Our target is a DUF3775 domain-containing protein from Legionellaceae, possibly just one domain of it. The site we are looking at combines an exposed strand with a neighboring surface of helices and loops.

Here is the target: MLNIEPHKIRDILNQIKCFQEKEDEYPKLTCEKDSLYVLSDPWYQSVLNKINTLPPDQQATLVALLYLGHGDFKKSEWTEAFAIAHDQLTNHIGQYLLSQPKVINYIENGLKILGFTN

And here is our starting minibinder, 73 residues long: GIHDYKIKVEGKGASVEELEERARAIAERFLRENPSLFPAGGELNTEDNFILFHAEPLDDEGLLRVTAFLSIN

The binder's first strand pairs, backbone to backbone, with target residues Ser35 to Leu39. Its second and third strands face the target's stretch from His92 to Pro101. All the structures we will discuss are computer models, and the effects on binding are predicted from them, not measured. Each design adds substitutions to the template, the best binder so far.

## Design 1

The predicted outcome of Arg22Gln/Leu52Phe is no real change in binding, so we keep the starting template. In the binder's helix, glutamine gives up arginine's salt bridge to target Asp34. On the second strand, phenylalanine keeps leucine's contacts with target Gln95 and Tyr96 and also reaches His92 and Ser99. A gain may offset a loss, or neither may matter much.

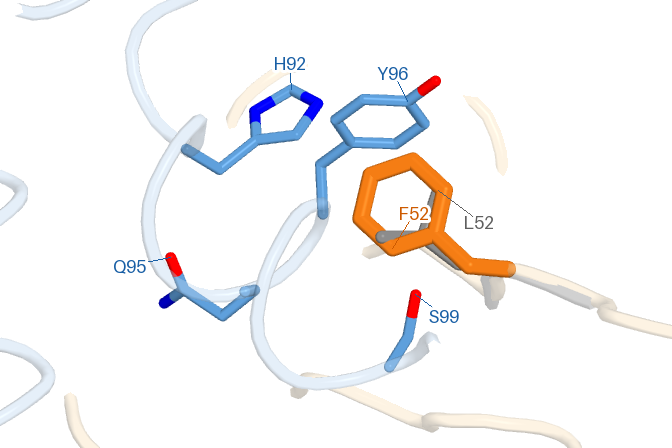
Leu52Phe beside target His92, Gln95, Tyr96 and Ser99, with the old side chain gray, the new one orange and target residues blue. Throughout, dashed lines are the polar contacts of just the one model drawn; the discussion ignores those that don't recur across predictions.

## Design 2

His54Arg/Phe69Gln has greatly weakened binding as its predicted consequence. In the template, His54 lies against target Gln100 and Pro101, while Phe69, on the third strand, meets a largely hydrophobic target patch including Phe19, Leu39 and Leu98. The variant cannot be placed reliably. Polar glutamine plausibly suits that patch poorly, though arginine may share the blame.

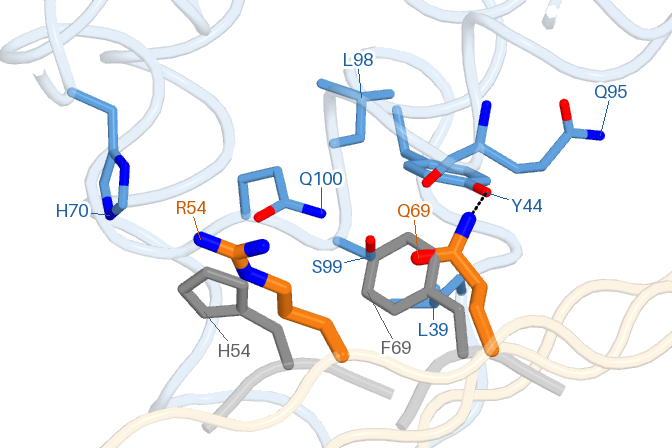
Phe69Gln and His54Arg among target residues including Leu39, Tyr44, Leu98 and Gln100.

## Design 3

Swapping in Ile26Val/Glu47Leu is expected to leave us a weaker binder. The template's helix touches target Asp34 through Ile26, and its loop residue Glu47 rests against target Asn91. Valine shortens one side chain and leucine makes the other nonpolar, but with no dependable model of the new complex, we cannot say which hurts.

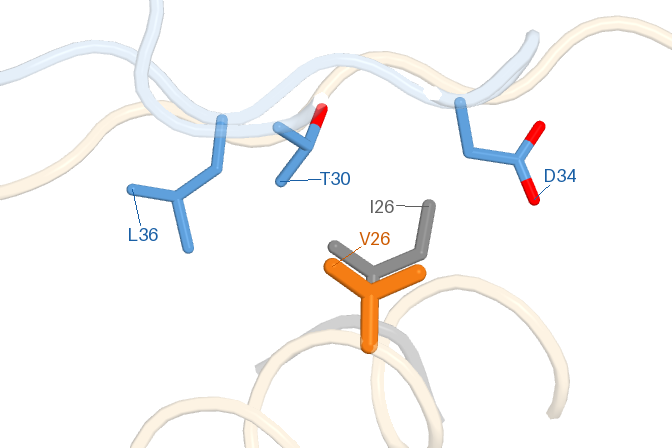
Ile26Val near target Thr30, Asp34 and Leu36.

## Design 4

The mutant Asp4Glu/Glu56Ser is predicted to be affinity-reducing. Binder Asp4, on the first strand, pairs with the backbone of target Leu39 and hydrogen-bonds to target Tyr44; binder Glu56 lies against target Pro101. The new contacts are uncertain. Glutamate keeps aspartate's charge but is longer, so reach may matter, although serine could equally be responsible.

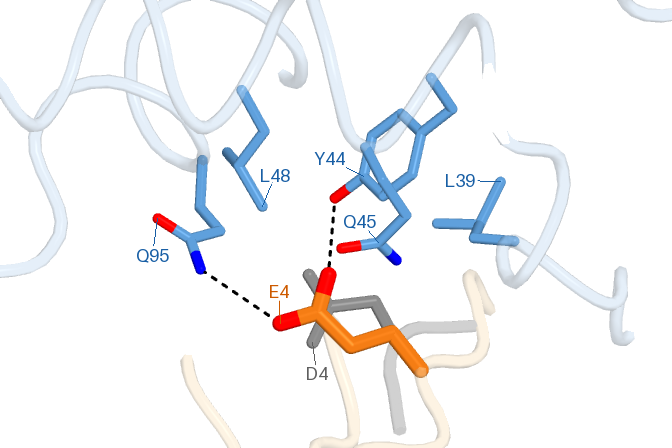
Asp4Glu with target Leu39, Tyr44 and Gln95.

## Design 5

Once Lys8His/Phe69Ile is made, the modelled interaction is greatly strengthened, and this becomes our template. On the first strand, histidine gives up lysine's salt bridge to target Glu23, keeps the backbone bond to target Ser35, and adds a hydrogen bond to target Tyr37. Ile69 retains target Leu39, Gln95 and Ser99 but loses the ring's contacts with Phe19, Tyr44 and Leu98.

Now notice the neighbors. Binder Asp4 gains a hydrogen bond to target Gln95, and binder Lys6 gains one to the backbone of target Leu98. Perhaps the smaller isoleucine lets them settle closer, but we cannot divide the credit between the substitutions.

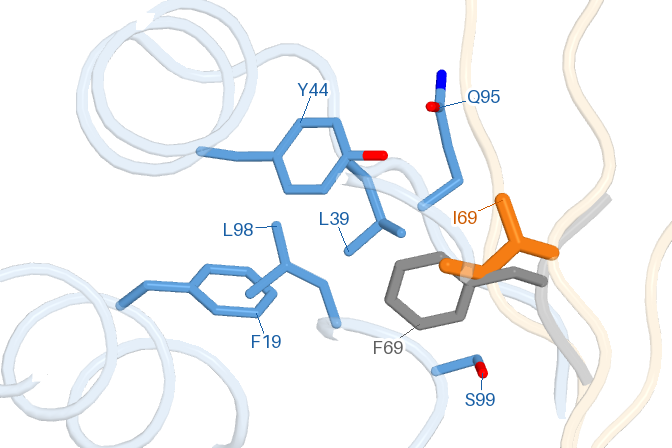
Phe69Ile among target Phe19, Leu39, Tyr44, Gln95, Leu98 and Ser99.

## Design 6

The computed outcome of Asp4Ile/His54Ser is a large loss of binding against our new template. No trustworthy arrangement emerges. Isoleucine's side chain cannot reproduce Asp4's hydrogen bonds to target Tyr44 and Gln95, and serine offers less surface where His54 now meets target Ser99 and Gln100. Either could be costly.

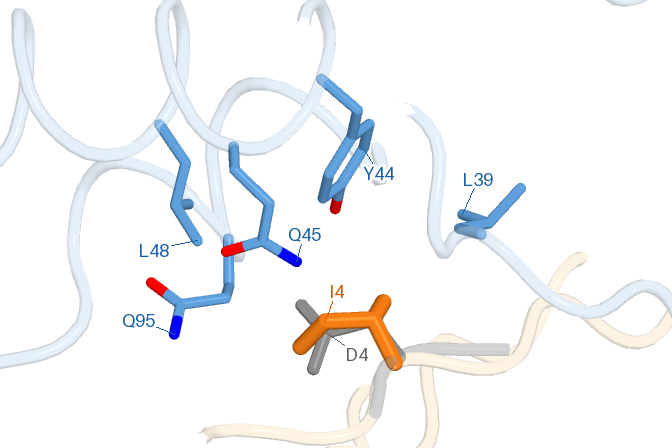
Asp4Ile beside target Leu39, Tyr44 and Gln95.

## Design 7

For Ile2Val/Lys6Gln, the predicted consequence is weakened binding. Binder Ile2 only grazes the target, and valine makes no lasting contact. Gln6 keeps the backbone pairing with target Tyr37 but loses lysine's salt bridge to target Glu23 and its bond to Leu98. Binder His8 also loses its hydrogen bond to Tyr37. The missing lysine seems the likelier cause.

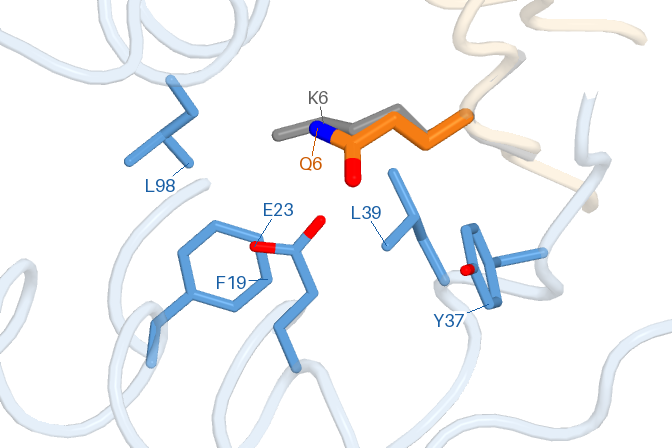
Lys6Gln with target Glu23, Tyr37, Leu39 and Leu98.

## Design 8

Swapping in Ile7Glu/Leu52Lys is predicted to leave a far weaker binder. In the template, Ile7 sits against target Leu36, and Leu52 against target Gln95 and Tyr96. The variant's placement is unresolved, but both substitutions put charges where hydrocarbon meets the target, and stripping water from those charges is probably expensive.

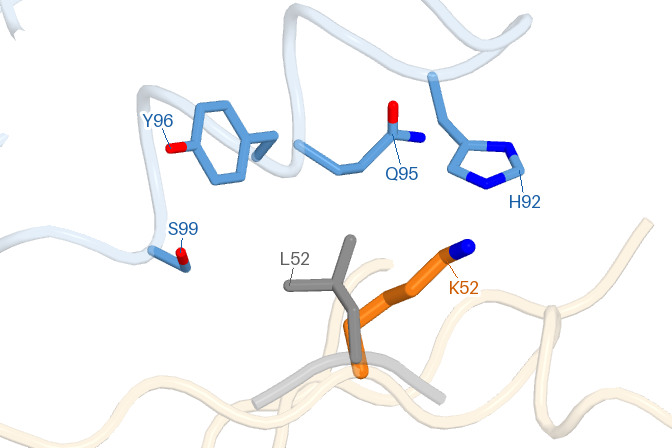
Leu52Lys, laid onto the earlier design's pose, with target His92, Gln95, Tyr96 and Ser99.

## Design 9

The prediction classes Lys6Ile/Ile7Ser as affinity-reducing. Like glutamine before it, Ile6 preserves strand pairing but loses the links to target Glu23 and Leu98. Ser7 still touches target Leu36. Binder His8 picks up a hydrogen bond to target Glu23 while letting go of Ser35 and Tyr37, suggesting that this end of the strand loosens.

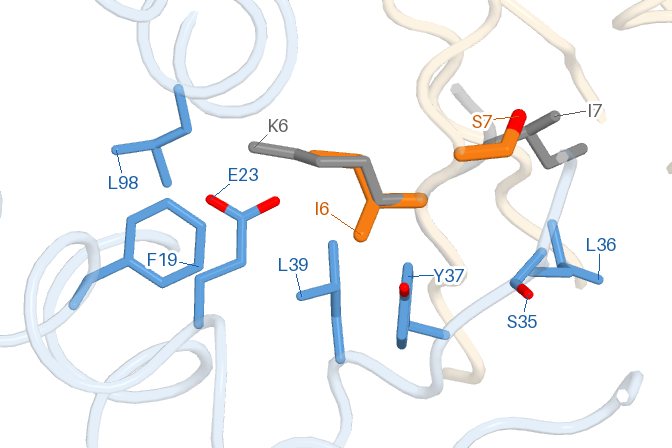
Lys6Ile and Ile7Ser alongside target Glu23, Ser35, Leu36, Tyr37 and Leu98.

## Design 10

Once Asp4Met/Arg22His is made, the computed interaction is severely undermined. We have no reliable structure, but methionine lacks the carboxylate suited to target Tyr44 and Gln95, and mostly neutral histidine is a poor salt-bridge partner for target Asp34. Since Design 1 tolerates losing that bridge, suspicion falls on position 4.

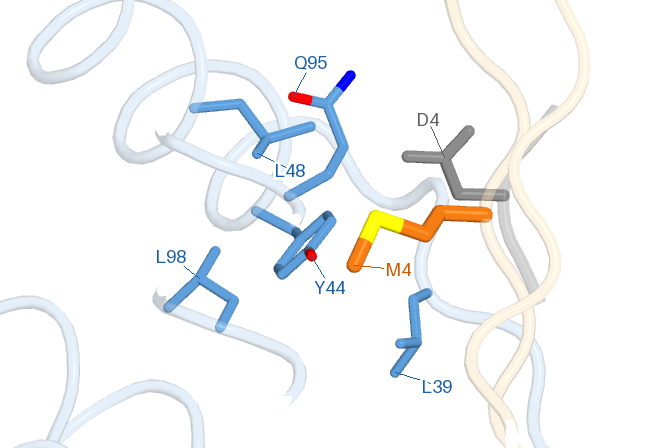
Asp4Met near target Leu39, Tyr44, Gln95 and Leu98.

## Design 11

The Glu47Ala/Ser71Lys mutant is expected to bind far less avidly than the template. Alanine loses the loop's hydrogen bond to target Asn91, while position 71, on the third strand, only brushes target Gln95 before and after. Binder Lys6 also loses its bond to target Leu98, and binder Ile69 leaves target Leu39, so the disturbance seems to spread.

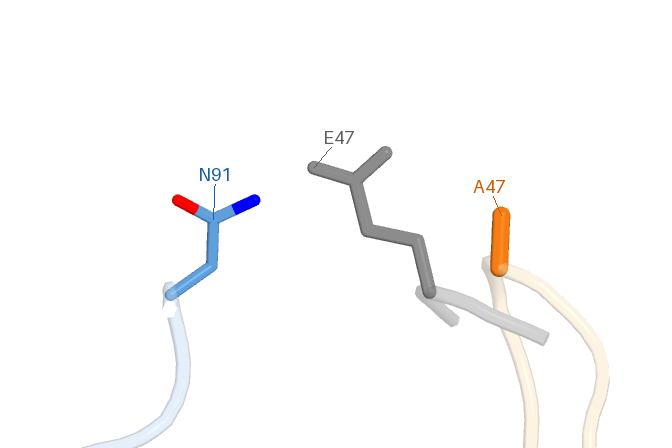
Glu47Ala beside target Asn91.

## Design 12

The predicted outcome of Tyr5Val/Thr67Ile is a gain in binding, and both substitutions join the template. On the first strand, valine keeps tyrosine's contacts with target Leu36 and Val38 while dropping Tyr37. On the third, position 67 moves from target Ser99 to Pro101, a natural partner for nonpolar isoleucine.

Elsewhere, binder Phe30 trades target Leu29 for Val38, His8 lies less closely against target Tyr37, and Ile69 loses target Leu39. Both new residues are beta-branched and favor strands, so fit may count for more than contact area, though neither is tested alone.

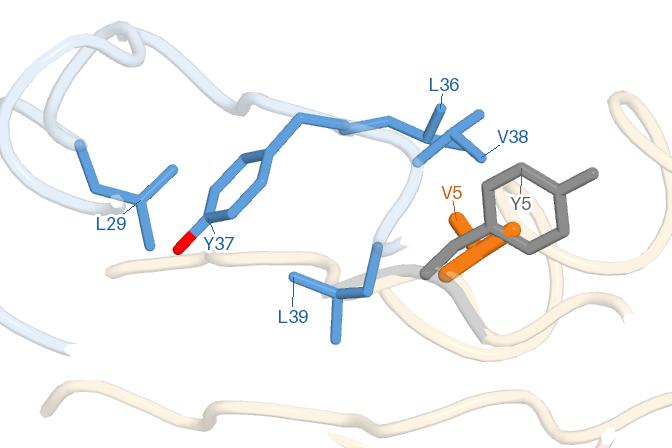
Tyr5Val with target Leu29, Leu36, Tyr37 and Val38.

## Design 13

Val5Leu/Arg65Tyr has sharply weakened binding as its computed consequence. Leucine keeps target Val38 but loses Leu36. Tyrosine settles against target Pro101, which arginine hardly reaches, and binder Glu56 gains a hydrogen bond to target Tyr106. Yet binder Phe50 and Leu52 leave target Gln95, and Lys6 loses target Leu98. The new contacts may come at the expense of more useful ones.

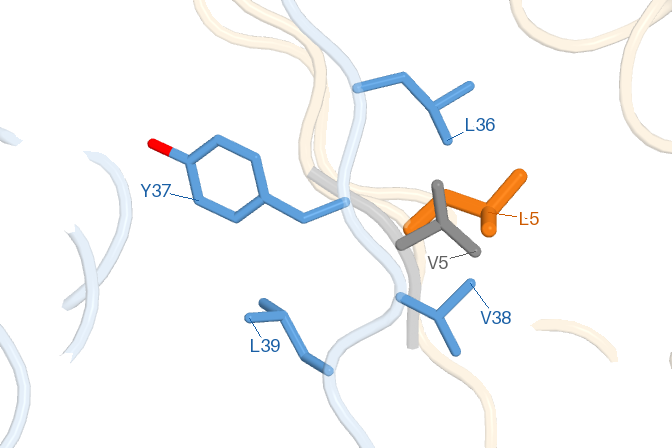
Val5Leu along target Leu36, Tyr37, Val38 and Leu39.

## Design 14

The mutant Asp4Lys/Phe50Trp is predicted to be strongly affinity-reducing. Lysine reverses the charge beside target Tyr44 and Gln95, and tryptophan enlarges the second-strand ring that meets target His92 and Gln95. The resulting geometry is uncertain. Every replacement of Asp4 we have seen accompanies a predicted loss, though always with another substitution.

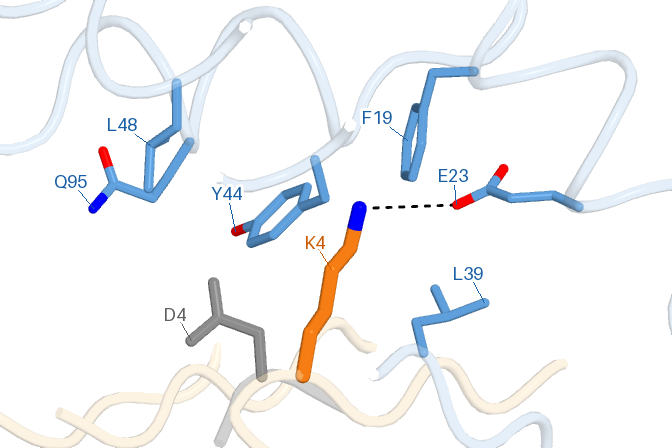
Asp4Lys among target Glu23, Leu39, Tyr44 and Gln95.

## Design 15

Once Lys6Arg/Glu56Asp is made, the modelled interaction is undermined. Arginine keeps lysine's contacts, including the salt bridge to target Glu23, and adds a hydrogen bond to target Tyr37. Asp56 still meets target Pro101. Binder Phe30 does lose target Val38, but the contacts offer no clear explanation.

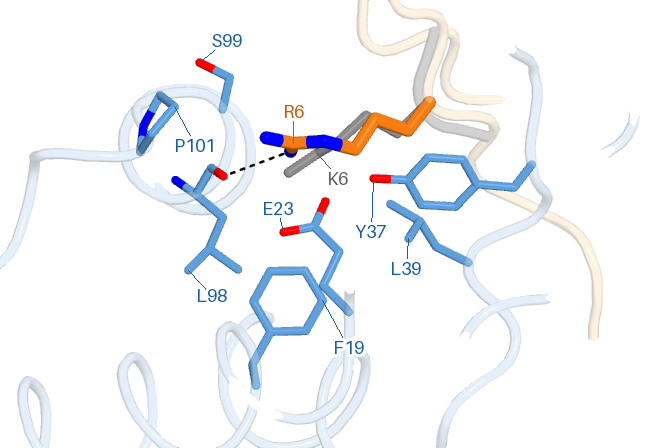
Lys6Arg with target Glu23, Tyr37, Leu39 and Leu98.

## Design 16

The His8Lys/Phe50Tyr mutant is predicted to bind less avidly than the template. The restored Lys8 still pairs with target Ser35 and leans on Tyr37, but loses histidine's hydrogen bond there without recovering its original salt bridge. Tyr50 keeps target His92 and loses Gln95. Either loss could contribute.

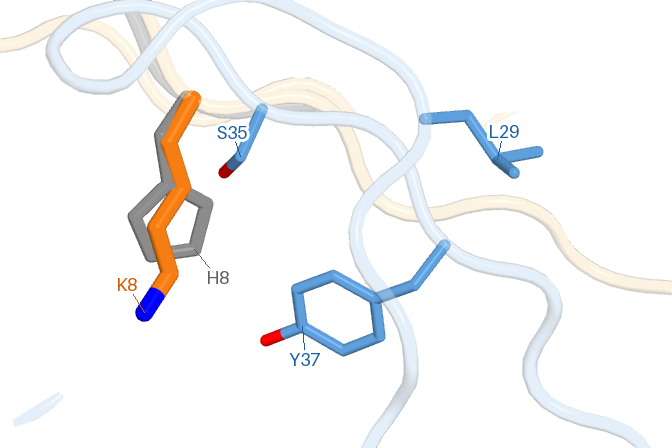
His8Lys beside target Leu29, Ser35 and Tyr37.

## Design 17

The expected outcome of Phe50Tyr/Glu56Asp is a loss of binding. Again Tyr50 retains target His92 without Gln95, and this time the shorter Asp56 only skims target Pro101. The repetition suggests that tyrosine's hydroxyl fits poorly here, but Asp56 also appears in an earlier predicted loss.

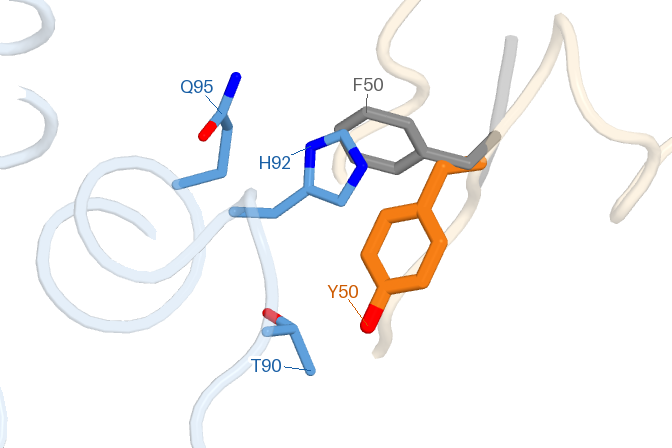
Phe50Tyr near target Thr90, His92 and Gln95.

## Design 18

For Gly1Lys/Phe30Tyr, the predicted consequence is roughly preserved binding, and the template stays. The binder's first residue loses its backbone hydrogen bond to target Gln45. In the helix, Tyr30 keeps target Leu36 but loses Val38, which binder His3 now touches, perhaps in compensation.

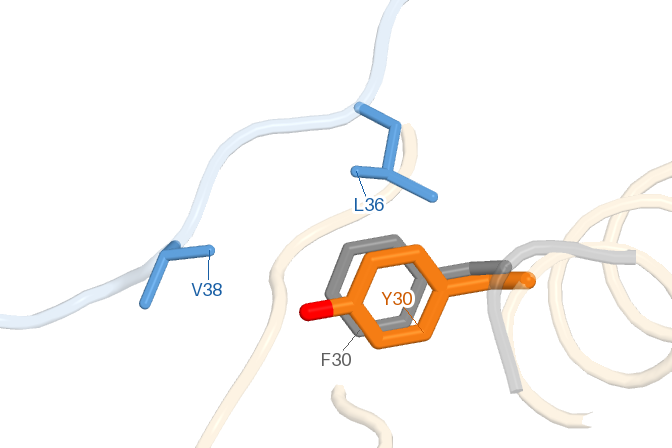
Phe30Tyr beside target Leu36 and Val38.

## What this target wants

Our best binder is Design 12. It carries Tyr5Val/Lys8His/Thr67Ile/Phe69Ile and is predicted to bind far better than the start, with a confidently modelled interface.

Here is its sequence: GIHDVKIHVEGKGASVEELEERARAIAERFLRENPSLFPAGGELNTEDNFILFHAEPLDDEGLLRVIAILSIN

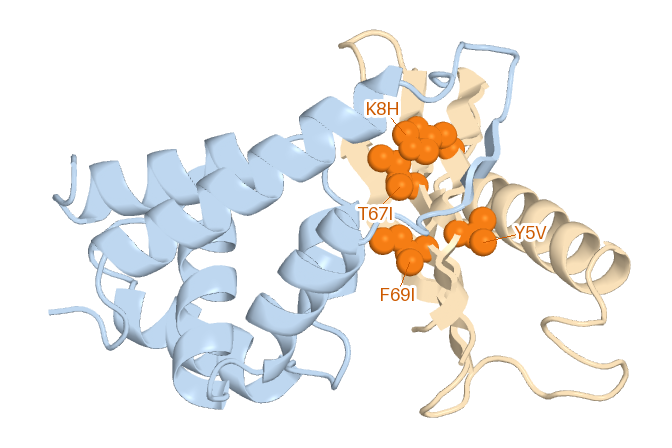
The final complex, with the target pale blue, the binder pale orange and side chains that differ from the start as orange spheres.

So what do the predictions favor? Because substitutions come in pairs, each preference is an inference. First, they favor a binder strand paired with the target's Ser35 to Leu39. One face is polar: Asp4 for target Tyr44 and Gln95, Lys6 for target Glu23 and the Leu98 backbone, and His8 for target Tyr37. The other is nonpolar and beta-branched, with Val5 and Ile7 together covering target Leu36 and Val38.

Across the rest of the binder's sheet, they favor isoleucine at 67 against target Pro101 and at 69 against target Gln95 and Ser99. They also favor keeping hydrophobic Phe50 and Leu52 by target Gln95, and His54 and Glu56 along target Ser99 to Pro101.

They discourage replacing binder Asp4 or Lys6, even with the same charge, adding polarity at 7, 50, 52 or 69, and reaching for extra contacts that cost the established ones.